# Minibinder mutations against an HMA domain-containing protein

The target is an HMA domain-containing protein from Flavobacteriaceae.

Target sequence: MEQLQTITFGVQGNCGMCKSTIEKSVNSVNGVSNSVWESEKKEIEISFNASKTNETAIHNAIAASGYRTDIVPENEEAYKNLPGCCKYTK

Starting binder: GLNLLHYSRTRIRFEVRGRTYRALFDRENKGFVIASEDGKTKFSRSELREIARNIVLVVGLPDYNVDEMLKNVVIAKSYREFEKYLQ

Computed backbone of the complex, before any changes:
Amino acid sequence: MEQLQTITFGVQGNCGMCKSTIEKSVNSVNGVSNSVWESEKKEIEISFNASKTNETAIHNAIAASGYRTDIVPENEEAYKNLPGCCKYTK
Amino acid sequence: GLNLLHYSRTRIRFEVRGRTYRALFDRENKGFVIASEDGKTKFSRSELREIARNIVLVVGLPDYNVDEMLKNVVIAKSYREFEKYLQ
Repeated sequence: MEQLQTITFGVQGNCGMCKSTIEKSVNSVNGVSNSVWESEKKEIEISFNASKTNETAIHNAIAASGYRTDIVPENEEAYKNLPGCCKYTK
Repeated sequence: GLNLLHYSRTRIRFEVRGRTYRALFDRENKGFVIASEDGKTKFSRSELREIARNIVLVVGLPDYNVDEMLKNVVIAKSYREFEKYLQ
């Protein structure tokens, strides 16, 4: 049984469509087993195998999808391509 | 010293030798606040070094000197004290 680690950090976003995109982006990172973004707190909780990935790689994946984290600003082109309801206040 | 204002910290939950820990990692100062879920408050340097190695792996700082991290460690006496740092 592989041991999973859990991290929680902030991710900007507005709505359920944002939740789906953010979680899908994180869940696509090799080594991530689950993620849950909470819209009220604007935080994501991620369970993952630290031998396969790490927090830094996960921040970069979220930013590449157009969503800003506490540490990494969003990719500007990806942000511009988000649906209007997902364009959080920068 | 630690500066655990919310803008650069990460909350981490992980297990070492069957004991579950929660940490607040200060990415700027490369230090942390630690609490065990079962309430353990006394740690040897060897135990703290092992905890720090786990945090380094989780965060993605593979070359960072864990002994340097131990200069900036706070051991919370309870989850109530740990949660004060989340403010």

All structures and binding outcomes here are computed predictions, not measurements.

## Y7M/R13K

Binder loop residue Y7 grazes target D70, while R13, in the binder's first strand, pairs its backbone with target T6. Predicted affinity falls, so the starting binder stays. M7 and K13 keep both contacts, leaving the drop unexplained.

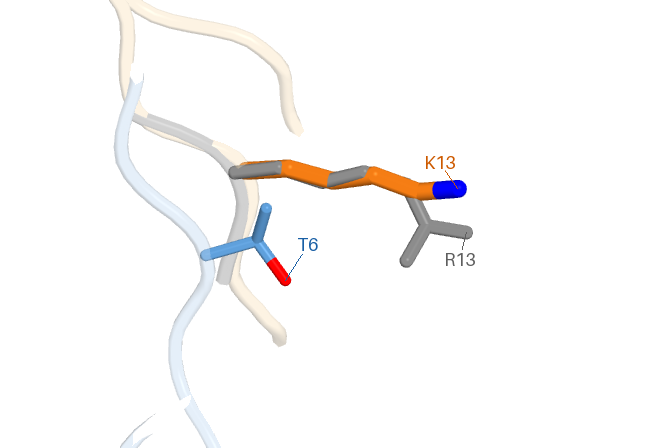
R13K beside target T6, with the old side chain gray, the new one orange and target residues blue. Throughout, dashed lines are the polar contacts of just the one model drawn; a bond that most other predictions lack is treated as absent in the text.

## I12T/V59T

Strand residue I12 rests against target I7, and V59, in the binder's first helix, hydrogen-bonds to target T56 through the backbone. This design is far inferior by the score, with no reliable binding arrangement. Threonine keeps the branched shape but adds a hydroxyl, which may be costly in a nonpolar setting.

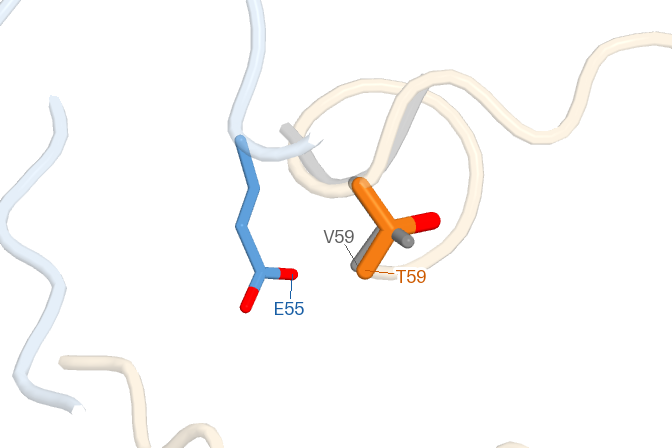
V59T near target E55.

## R11H/E15K

On the binder's strand, R11 pairs with and leans on target T8 and forms a salt bridge with target E43; E15 touches target Q3. Predicted affinity falls steeply, and the binder's placement becomes uncertain. Histidine, shorter and mostly neutral, probably cannot keep the bridge, though the charge reversal at 15 may also matter.

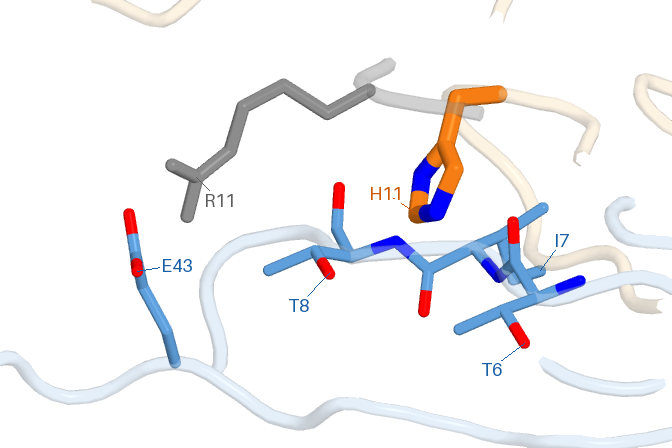
R11H, overlaid on the earlier pose, with target T6, T8 and E43.

## T10R/R27V

Strand residue T10 touches target I7 and hydrogen-bonds to target E55. Loop residue R27 forms a salt bridge with E55 and lies against target I71. The result is inferior by the score. R10 takes over the bridge and reaches target F9, D70 and I71, and binder R9 gains a bridge to D70. These gains apparently do not repay the losses: position 10 leaves I7, V27 makes no lasting contact, and binder L57 leaves target A50.

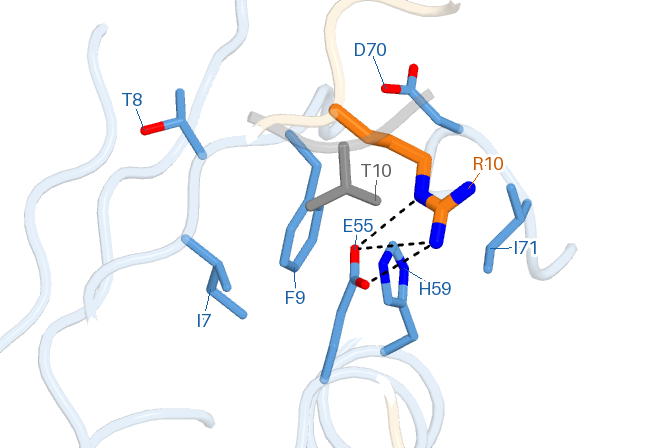
T10R among target I7, F9, E55, D70 and I71.

## R13K/E15Q

Binder R13 pairs with target T6, and E15 touches target Q3. Although both mutations are conservative, predicted affinity falls sharply and no dependable complex emerges. Both designs containing K13 fare poorly, hinting that arginine matters beyond its backbone.

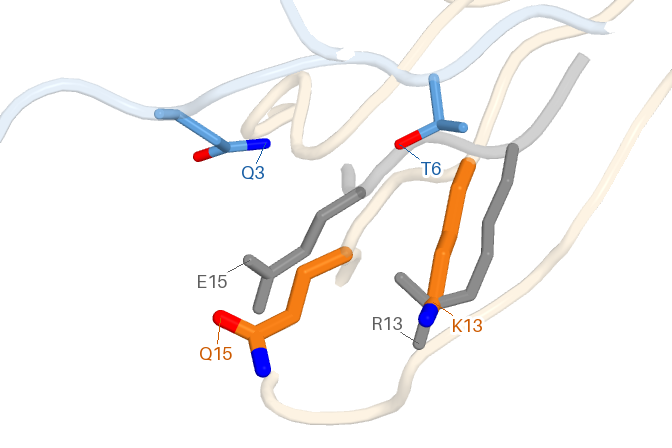
R13K/E15Q, overlaid on the earlier pose, with target Q3 and T6.

## E15N/V59L

Binder E15 contacts target Q3, and V59 makes backbone hydrogen bonds with target T56. By the score, the pair is much inferior. N15 only brushes target Q3 and Q5, while L59 keeps its bonds and adds contact with target E55. Leucine's bulk may fit poorly, but the contacts show no clear cause.

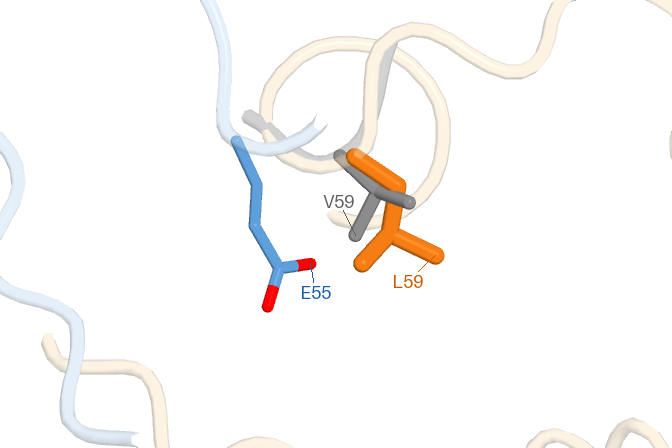
V59L beside target E55.

## R11S/R27I

Both arginines form salt bridges, R11 with target E43 and R27 with target E55. Predicted affinity falls a long way, and the docking is unreliable. Neither replacement is charged, so the binder probably loses both electrostatic anchors.

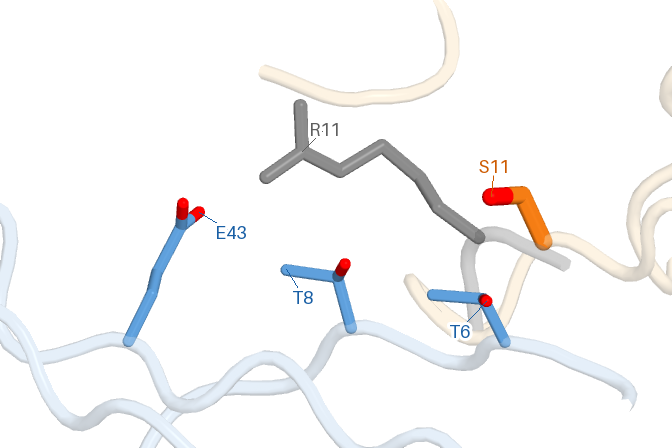
R11S, overlaid on the earlier pose, with target T6, T8 and E43.

## R27Y/L57T

Binder R27 engages target E55 and I71, and helix residue L57 rests on target A50. This design is inferior by the score. Y27 touches both partners but offers E55 only a neutral hydrogen bond, and T57 shifts to target M1. Binder T10 trades target I7 for a bond to the target T8 backbone. The lost charge and altered packing may both contribute.

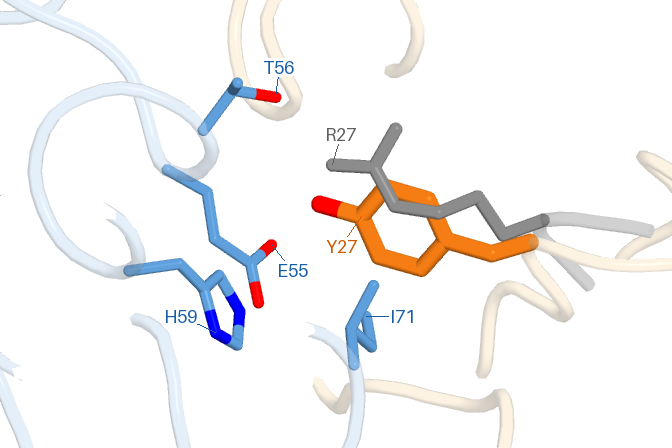
R27Y with target E55, T56, H59 and I71.

## E15N/L57K

Binder E15 lies against target Q3, and L57 against target A50. Predicted affinity is essentially unchanged, so the starting binder remains the best design so far. N15 keeps Q3, and K57 keeps A50 while hydrogen-bonding to target S51. Unless K57 masks a cost, N15 seems tolerated, which casts suspicion on V59L in the earlier pairing.

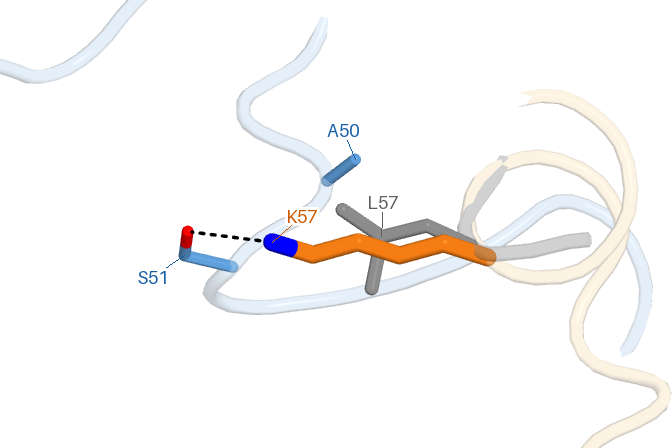
L57K beside target A50 and S51.

## R27K/V59S

Binder R27 bridges to target E55, and V59 bonds to target T56 through the backbone. The design is far inferior by the score and has no trustworthy placement. Lysine keeps the charge but lacks arginine's broad hydrogen-bonding tip, and serine gives up nonpolar bulk; either could be responsible.

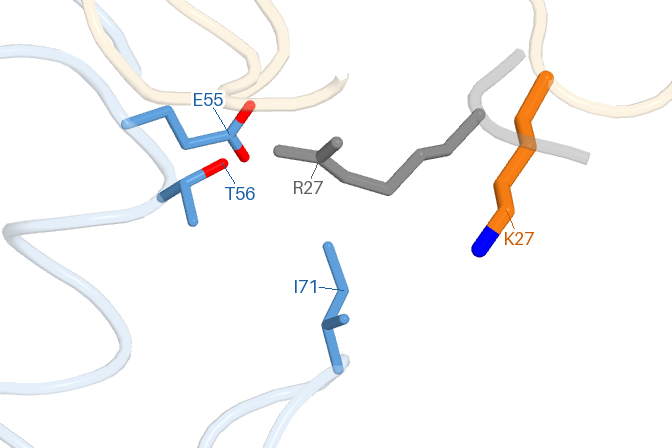
R27K, overlaid on the earlier pose, with target E55, T56 and I71.

## E15M/V16G

Binder E15 touches target Q3, whereas its strand neighbor V16 has no persistent target contact. A large fall in predicted affinity follows, with the binding geometry uncertain. Glycine may loosen the strand that pairs with the target, although M15 cannot be cleared.

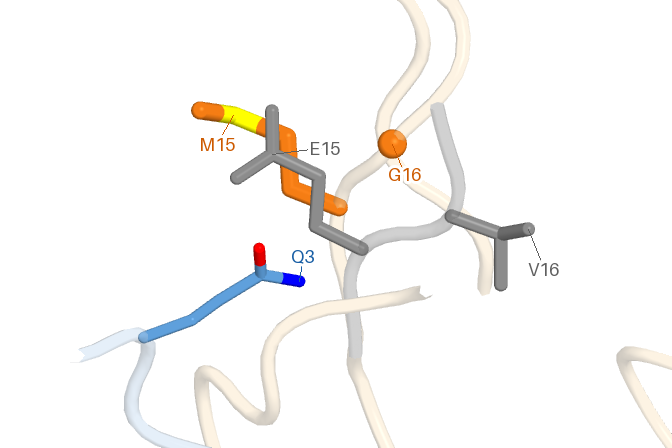
E15M/V16G, overlaid on the earlier pose, with target Q3.

## S8G/F14L

Loop residue S8 makes no lasting target contact, and strand residue F14 only skims target Q5. Predicted affinity rises, and this becomes the best design so far, carrying both mutations forward. G8 brushes target D70 and I71, L14 still skims Q5, and binder E15 gains a backbone hydrogen bond to Q5. A more flexible loop or a smaller side chain at 14 may let the strand settle closer.

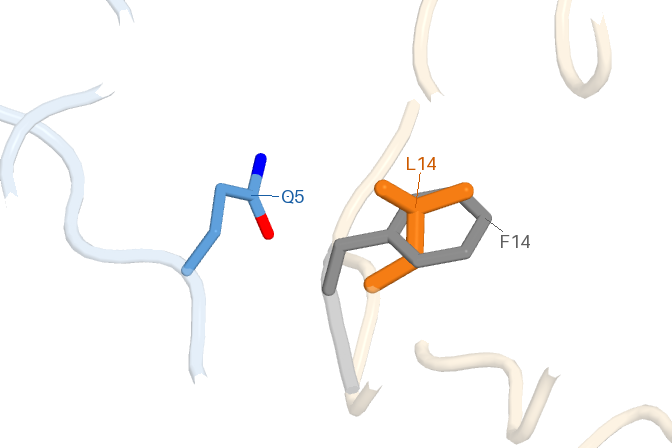
F14L beside target Q5.

## R13G/L14K

Binder R13 pairs with target T6, and L14 lightly touches target Q5. Against the S8G/F14L design, this one is much inferior by the score and cannot be placed reliably. Glycine may weaken the strand, and lysine may put charge where the fold needs a nonpolar group.

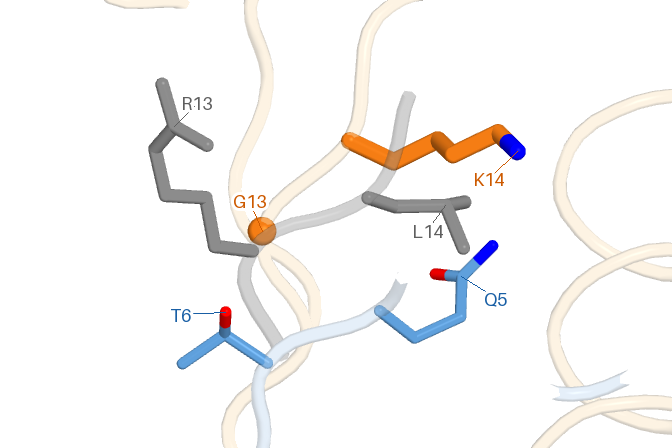
R13G/L14K, overlaid on the earlier pose, with target Q5 and T6.

## R9A/E15Q

Loop residue R9 grazes target T8, F9 and D70, and E15 makes backbone hydrogen bonds to target Q3 and Q5. The design is about level by the score and is not kept. A9 still grazes T8 and D70, while Q15 touches Q3 and retains the Q5 bond. Neither original charge appears essential.

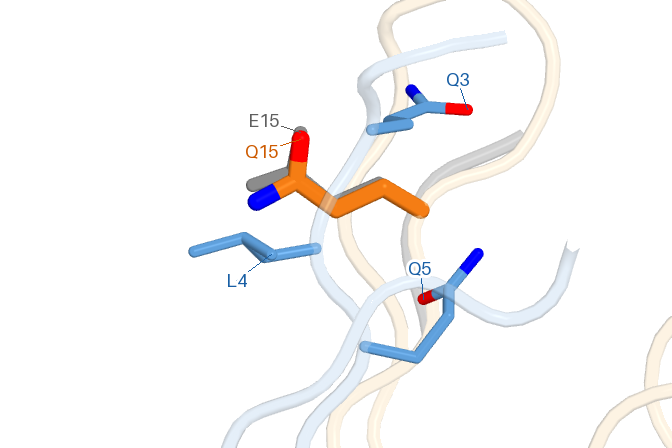
E15Q with target Q3, L4 and Q5.

## N54E/L57K

In the binder's helix, N54 has no regular target contact, and L57 now only brushes the target's N54. Predicted affinity rises, and both mutations join S8G/F14L in the best design so far. E54 hydrogen-bonds to target Q5, while K57 lies along target A50 and bonds to target S51. Longer polar side chains seem to reach partners the old ones missed. L57K brought no net gain alongside E15N, so E54 or the combination may matter.

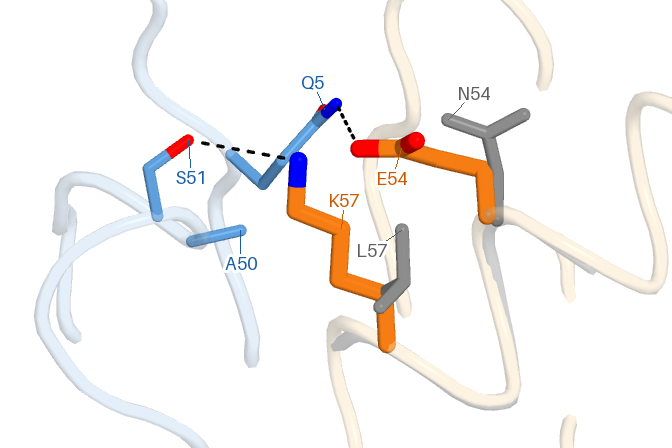
N54E/L57K with target Q5, A50 and S51.

## T10F/V58K

Binder T10 contacts target I7 and E55; helix residue V58 sits against target Q5 and shares a backbone hydrogen bond with E55. Predicted affinity falls heavily, leaving no credible docking. Phenylalanine lacks threonine's hydroxyl, and both larger side chains may crowd the interface.

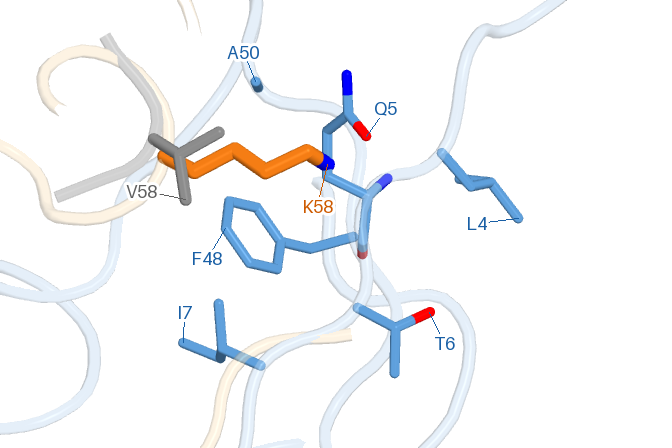
V58K, overlaid on the earlier pose, with target Q5, I7, F48 and A50.

## T10K/I12S

Binder T10 and I12 both rest against target I7, and T10 also hydrogen-bonds to target E55. The outcome is far inferior by the score, with the complex poorly defined. These mutations probably strip I7 of its close nonpolar cover, consistent with the earlier losses involving either position.

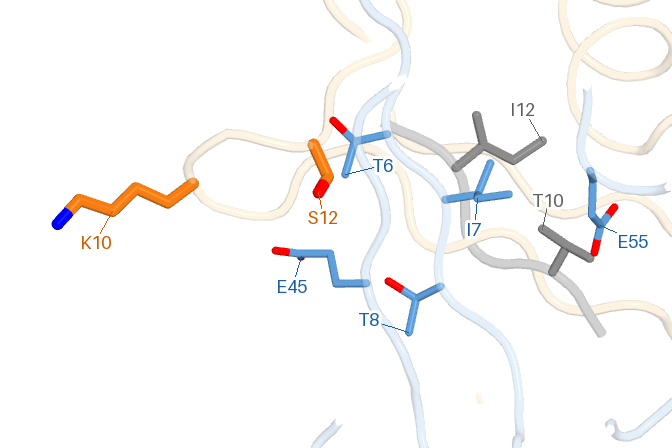
T10K/I12S, overlaid on the earlier pose, with target I7, T8 and E55.

## K57I/V58F

Binder K57 contacts target A50 and S51, while V58 meets target Q5 and E55. Predicted affinity falls markedly. I57 merely grazes target N54, and although F58 keeps its contacts and adds A50, binder E54 loses its bond to Q5. The bulky ring may displace the helix, compounding the lost S51 bond.

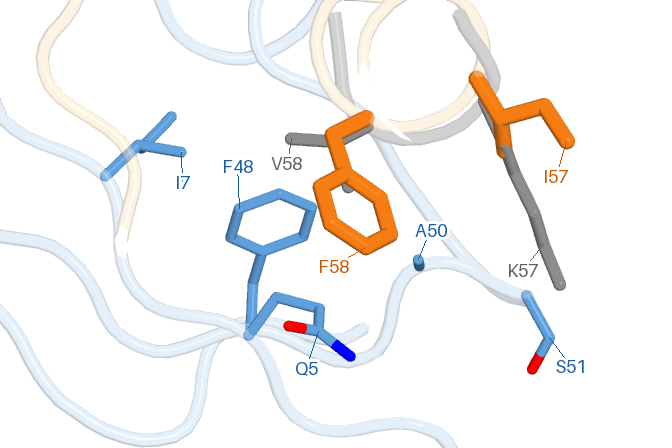
K57I/V58F with target Q5, I7, F48, A50 and S51.

## S8G/F14L/N54E/L57K

The best design overall carries these four mutations. It is far superior to the starting binder by the score, and its interface is predicted with confidence.

Final binder: GLNLLHYGRTRIRLEVRGRTYRALFDRENKGFVIASEDGKTKFSRSELREIAREIVKVVGLPDYNVDEMLKNVVIAKSYREFEKYLQ

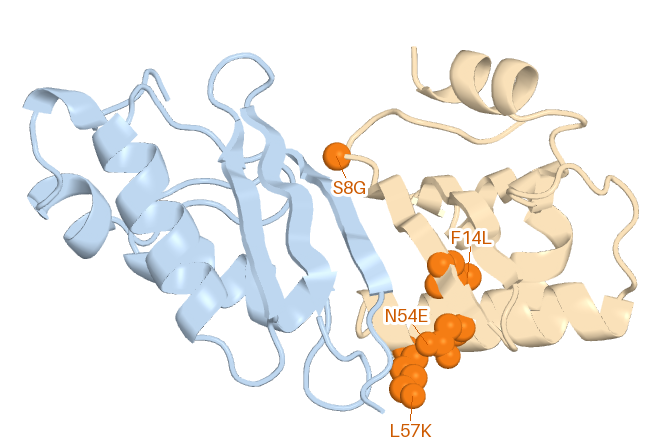
The final complex, with the target pale blue, the binder pale orange and the mutated side chains as orange spheres.

## What the predictions favor

The predictions favor a binder strand that pairs with target T6 and T8 through R13 and R11, with E15 adding backbone bonds to target Q3 and Q5. Compact T10 and nonpolar I12 cover target I7. Arginines at binder positions 11 and 27 suit target E43 and E55, and T10's hydroxyl also serves E55.

On the binder's helix, valines are favored at 58 and 59, where the backbone, continuing into G60, bonds to target E55 and T56. Long polar E54 and K57 reach target Q5 and S51. G8 and L14 are favored together, and positions 9 and 15 appear to tolerate some substitution.

The predictions argue against glycine within the strand, polar residues at 12, large ones at 10 or 58, and replacing V59 or arginines 11, 13 and 27. Because every mutation was tested in a pair, these single-position preferences remain inferences.